Shaping a minibinder for a Bacillus cereus group helix-turn-helix protein

The starting design is a helical minibinder of 65 residues, and it has no well-defined resting place on its target, a helix-turn-helix domain containing protein from the Bacillus cereus group. All structures and binding effects here are computed, and none is measured.

Target sequence: MDKMLQNLIHNKSDLRKIAILQILIDANEIVSSNDIARKLNYTNRTIINDISDLKTQLPDNWYIKSITSKGYKLKKPLIENASIVIKEYLINSALYNILLAIFEGKYYGLEKWSQLLFLNRTSLRKQLTAFKKTLEIFKLDWDYKNVQLIGEELNIRHFYCVFFSQCKGTS

Starting design: MSRLDRIKAKYPEPPPSASPPLREFWEFMLKRAEEARDNPNATPEERAEAYGHLRSFSEFLASRA

Co-folded model of the target and the binder:
Amino acid sequence: MDKMLQNLIHNKSDLRKIAILQILIDANEIVSSNDIARKLNYTNRTIINDISDLKTQLPDNWYIKSITSKGYKLKKPLIENASIVIKEYLINSALYNILLAIFEGKYYGLEKWSQLLFLNRTSLRKQLTAFKKTLEIFKLDWDYKNVQLIGEELNIRHFYCVFFSQCKGTS
Amino acid sequence: MSRLDRIKAKYPEPPPSASPPLREFWEFMLKRAEEARDNPNATPEERAEAYGHLRSFSEFLASRA
Repeated sequence: MDKMLQNLIHNKSDLRKIAILQILIDANEIVSSNDIARKLNYTNRTIINDISDLKTQLPDNWYIKSITSKGYKLKKPLIENASIVIKEYLINSALYNILLAIFEGKYYGLEKWSQLLFLNRTSLRKQLTAFKKTLEIFKLDWDYKNVQLIGEELNIRHFYCVFFSQCKGTS
Repeated sequence: MSRLDRIKAKYPEPPPSASPPLREFWEFMLKRAEEARDNPNATPEERAEAYGHLRSFSEFLASRA
């Protein structure tokens, strides 16, 4: 999964679930929870719990079959891929929604963003601060008074080229 | 059919409902791709990046239409 996409999806459980789905898609066969846990460097129980959550969150016609004592197999429409699930997590990302709004000229303070996104101000600030390393690659930073990008216009445009390239297909 | 018309057929213009910043950015990406196409010093990778970005943004716009 692309690095900017990982940094936009704040929730580590969501990132782990995406990684689990990708392993199941790539294998296209039964994969044990132990193998998934080893590959992702998590506990077997964590992977089992994530798959349980995934089973309730999958798109229509996606199905994870649990095969007792062997593992899990994903069934999905042939033409669909992990991007459908990634879009659902991305649409709910605070950073993604803020960066889209900034792109469209909407600049709000932390308080208003907290209200619009239903996210407390401390959590919102943590997500913005964690994303600074990604912005620094593009020679950009945050203005926290009105949540906005600081930097040269061409660097802002380059950031959004990459942003839309790695977030493509979000509907 | 002009080169621009062929590009627009593959990389559709933003819908009429697209905000001015979205339309302006599509135009920026189109211009960037045309400049890469026409620059004899551009590497194949630079051209592919410019067109890849335009394609991805056109798909983004289509998904929101």

The first variant combines P21K, L22I and F25D in the binder's second helix, and the outcome is a predicted loss of binding. It adds charges and removes an aromatic ring, but neither design settles on the target, so contacts cannot say which change matters.

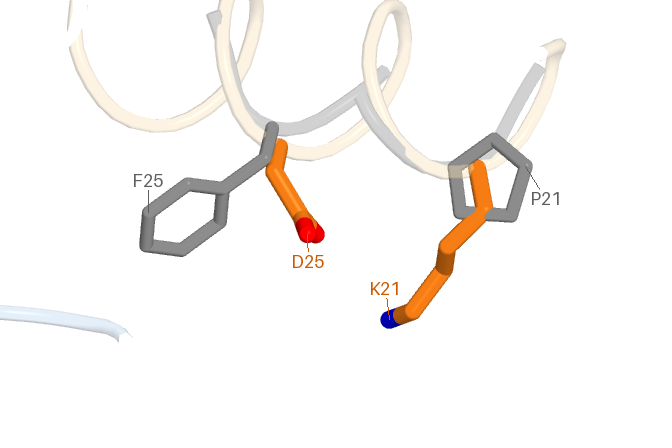
F25D and P21K, with the earlier binder laid onto the new pose; close-ups show old side chains gray, new ones orange and target residues blue, though none is near enough here. These views use one predicted model apiece and draw its polar contacts as dashes; the description keeps to bonds found in a majority of the models.

If R32D, F57M and R64G are engineered into the starting design, the target is expected to find it a looser partner. These reverse a charge in the second helix and remove a ring and a positive charge from the third. With the placement still uncertain, the cause is unclear.

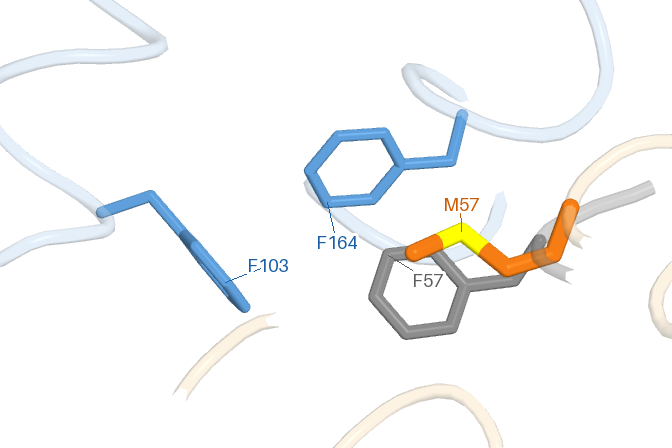
F57M, with target Phe103 and Phe164.

With L22F, F57I and R64H, affinity probably sinks below that of the start. The second helix gains a ring, while the third loses one and trades arginine for histidine. No dependable contacts emerge to separate these effects.

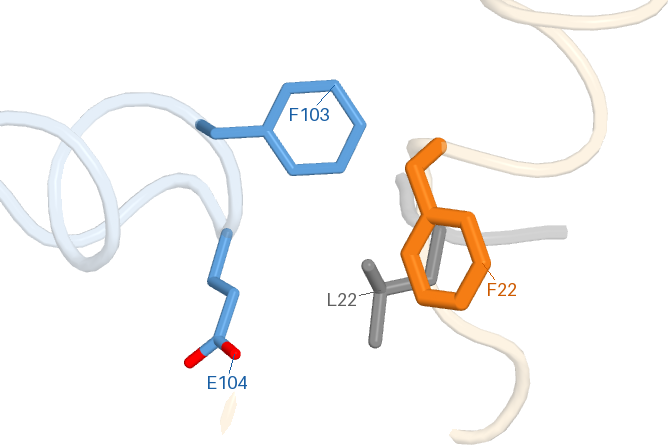
L22F, with target Phe103 and Glu104.

The modelled grip of the H53T variant loosens. Threonine is shorter than histidine and branches close to the backbone, which may suit the third helix less well, but no reliable interface exists to confirm this.

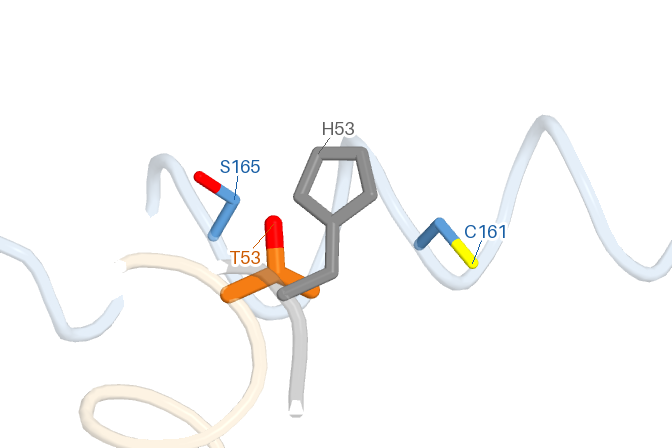
H53T, with target Cys161 and Ser165.

Setting F25D alone against the start, the predicted advantage goes to the start. Neither docks convincingly, though the result suggests that this second-helix position prefers a large hydrophobic ring to a small acid.

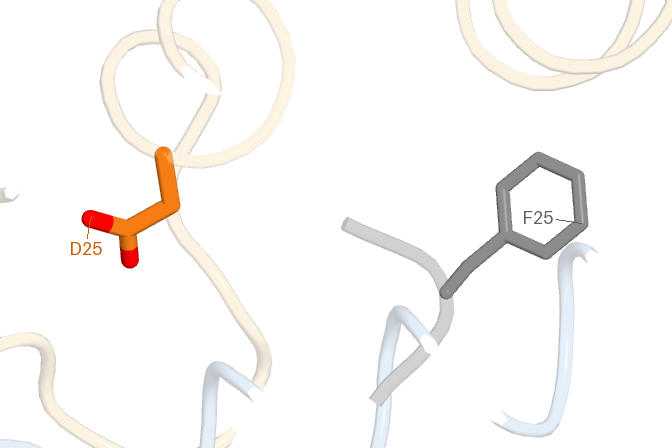
F25D, with the earlier binder laid onto the new pose and no target residue near enough to draw.

The outcome of F28Q is no real difference in predicted binding. A polar amide replaces another ring in the second helix, and the binder remains without a settled position. The start is retained.

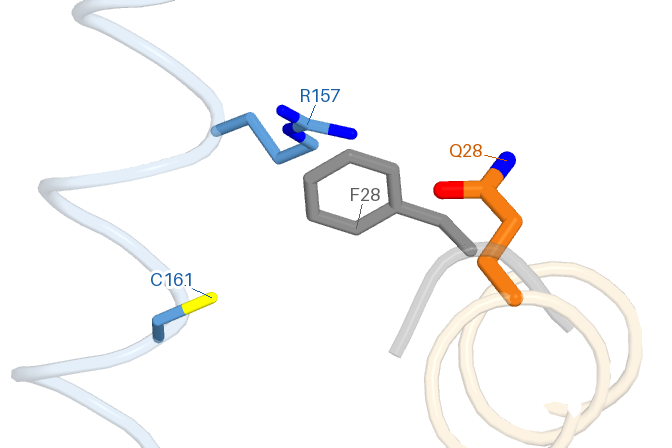
F28Q, with target Arg157 and Cys161.

Given F25H, F28R and S63E together, the binder is expected to be a looser partner. Two second-helix phenylalanines turn polar and the third helix gains an acid. The loss fits a preference for phenylalanine at 25, but no contacts single out a cause.

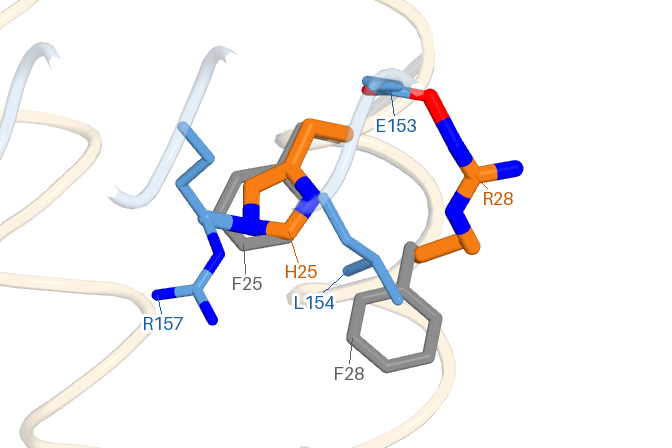
F25H and F28R, with target Glu153, Leu154 and Arg157 and the earlier binder laid onto the new pose.

The E59S variant's affinity probably stays level with the start. Removing this acid from the third helix leaves the placement just as uncertain, and the change is not kept.

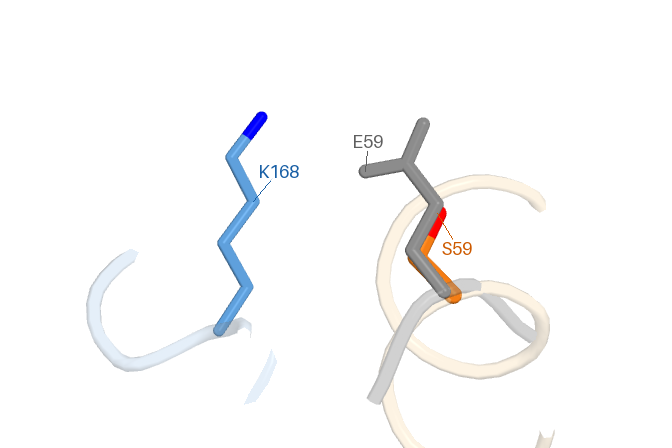
E59S, with target Lys168.

With S56D, the modelled grip tightens greatly. The binder, unsettled with Ser56 in its third helix, now takes a definite position. Its Asp56 forms a salt bridge with the target's Lys168 and a hydrogen bond to the target's Ser165, and lies against both. A short carboxylate suits a hydroxyl and a positive charge sitting close together, and this pairing plausibly anchors the helix. S56D becomes the best design so far.

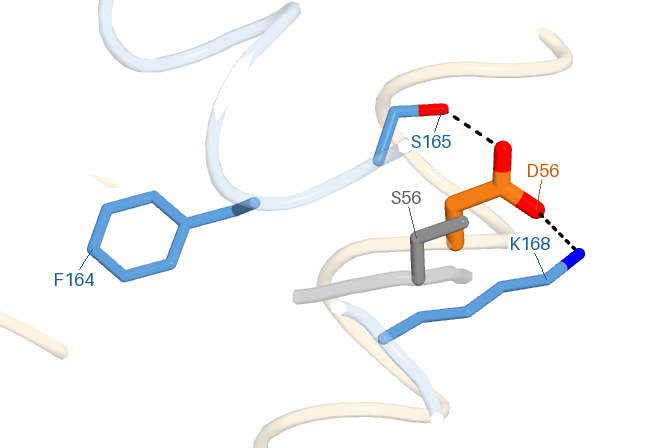
S56D, with target Phe164, Ser165 and Lys168.

Comparing S63H with the best design so far gives a predicted tie. Near the end of the third helix, the binder's Ser63 donates or accepts a hydrogen bond with the target's Ser171, whereas histidine rests against the target's Gly169. One contact seems to offset the other, and serine stays.

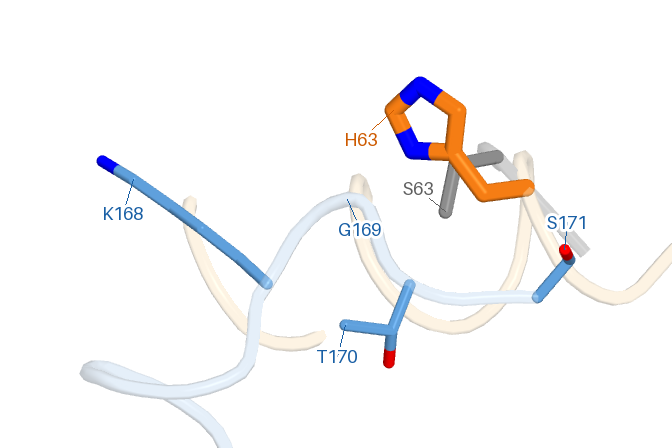
S63H, with target Lys168, Gly169, Thr170 and Ser171.

The outcome of H53N, D56S and F60E is a large predicted loss of binding. Beforehand, the binder's His53 touches the target's Cys161, Asp56 holds Ser165 and Lys168, and Phe60 lies against Phe164 and Lys168. Afterwards the binder has no dependable position. Losing the aspartate could be enough, although an acid at 60 also seems ill suited to an aromatic neighbour.

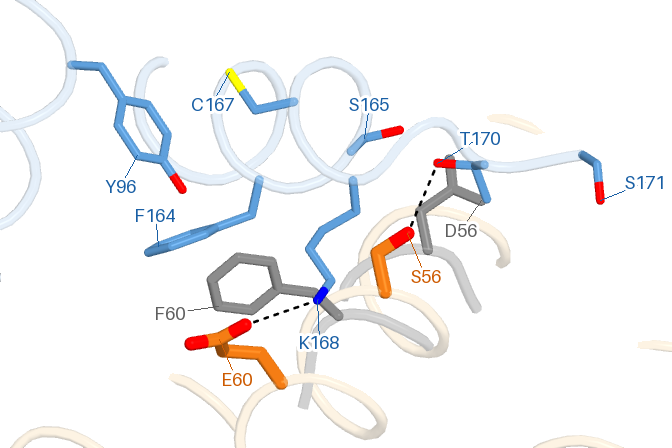
F60E and D56S, with target residues including Tyr96, Phe164, Ser165 and Lys168.

If L22S is introduced, the target is expected to find the binder a far looser partner. The binder's Leu22 nestles against the target's Phe103 and Phe164, and with serine the defined placement disappears. A small hydroxyl is probably a poor substitute for hydrocarbon beside these rings, even with Asp56 present.

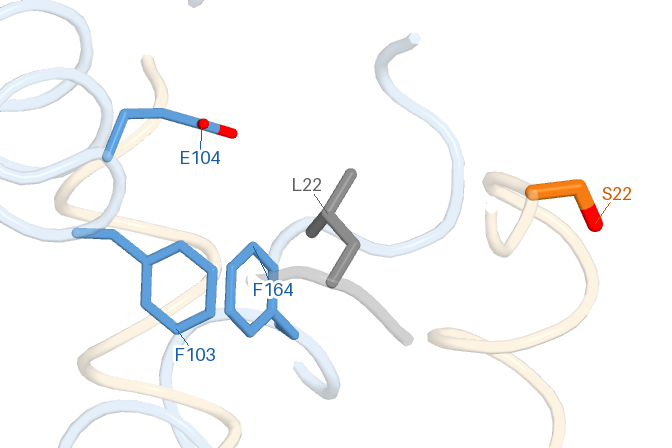
L22S, laid onto the earlier design's pose, with target Phe103, Glu104 and Phe164.

The D56Q variant's affinity probably sinks far below the best design so far. The aspartate's links to the target's Ser165 and Lys168 give way to an unsettled complex. Glutamine can form hydrogen bonds, but it is longer and neutral. Since serine also fares poorly here, polarity alone seems insufficient, and charge, reach or both appear to count.

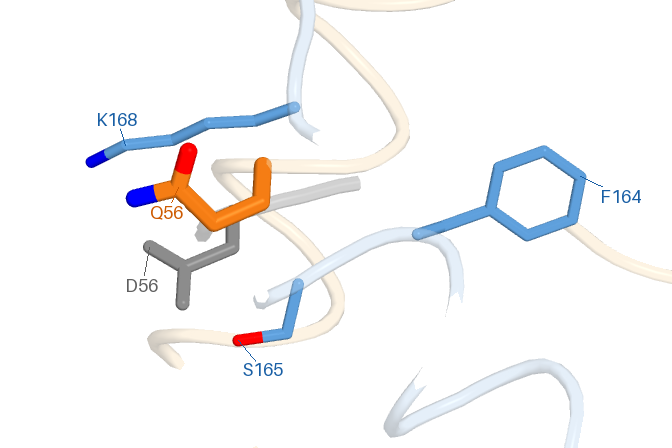
D56Q, with target Phe164, Ser165 and Lys168.

With P21A, S58L and S63H, the modelled grip tightens. The binder's Pro21 contacts the target's Phe103, while Ala21 meets Glu104 as well. Position 58 makes no lasting contact as either residue, though leucine generally favors a helix. His63 gives up serine's hydrogen bond and only grazes the target's Lys87, Lys168 and Ser171. Elsewhere, the binder's Phe60 gains contact with the target's Cys167. S63H made little difference alone, which points toward the other changes or the combination, without proving either. All three are carried forward.

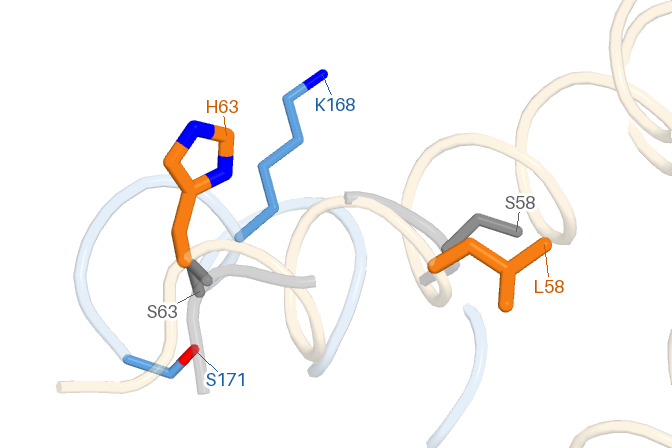
S63H and S58L, with target Lys168 and Ser171.

Between L22V and the best design so far, the predicted advantage goes to the variant. The binder's Leu22 presses on the target's Phe103, whereas valine just brushes Phe103 and Glu104, and the binder's Phe57 now reaches Phe103. The smaller side chain may make room for that ring while keeping the hydrophobic character that serine lacks. Val22 is kept.

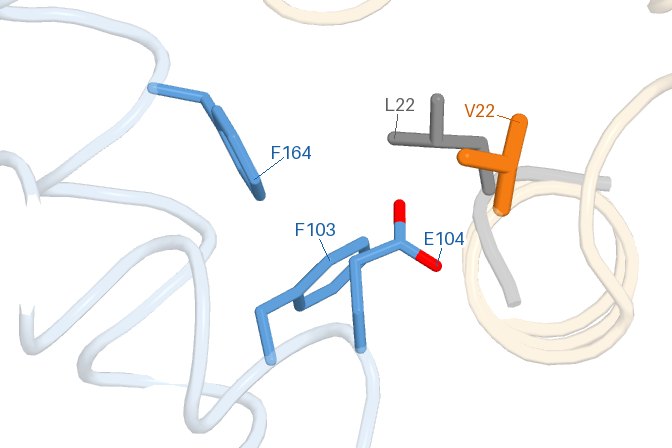
L22V, with target Phe103, Glu104 and Phe164.

The outcome of D56S, F57R and H63S is a large drop in predicted binding. Before these changes, the binder's Asp56 holds the target's Ser165 and Lys168, Phe57 lies against Phe103 and Phe164, and His63 touches Thr170 and makes a backbone-mediated hydrogen bond with Lys87. After them, no reliable placement remains. Removing the anchor and putting a charge beside aromatic rings are both plausible causes, and this variant cannot separate them.

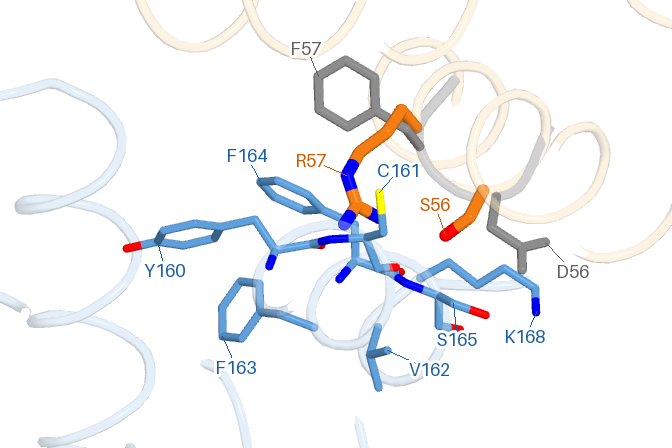
D56S and F57R, laid onto the earlier design's pose, with target residues including Cys161, Phe164, Ser165 and Lys168.

The best design overall carries P21A, L22V, S56D, S58L and S63H. It has a well-defined modelled interface and is predicted to bind far better than the start.

Final design: MSRLDRIKAKYPEPPPSASPAVREFWEFMLKRAEEARDNPNATPEERAEAYGHLRDFLEFLAHRA

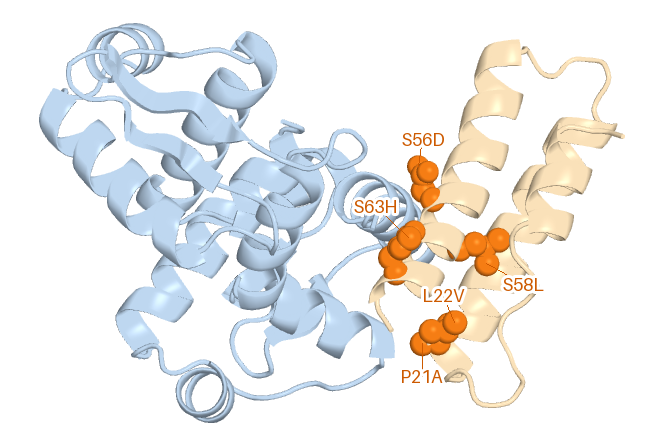
The final complex, with the target pale blue, the binder pale orange and side chains that differ from the start as orange spheres.

On this target, the predictions favor a short acid beside a broad hydrophobic face. The clearest preference is for aspartate at binder position 56, paired with the target's Ser165 and Lys168; serine and glutamine are both disfavored. Position 22, near the target's Phe103, favors a compact hydrophobic side chain, with valine ahead of leucine and serine to be avoided.

The binder's aromatic rings supply much of the remaining surface. Phe25 meets the target's Phe103, Arg157, Tyr160, Cys161 and Phe164. Phe57 meets Phe103 and Phe164, and Phe60 meets Tyr96, Leu100, Phe164, Cys167 and Lys168. The predictions favor keeping charges out of these positions, although only 25 was changed alone. His53, which joins the binder's Met29 against the target's Cys161, is preferred to threonine.

The edges are less certain. The binder's Ser19 hydrogen-bonds to the target's Glu104, Ala21 sits beside it, and position 63 accepts serine or histidine. The binder's Phe28 touches the target's Leu154 and Arg157, and its Glu59 touches Lys168, but their apparent tolerance of substitution dates from before the binder had a settled position. The binder's Arg55 puts a like charge near the target's Lys168, a possible liability that remains untested.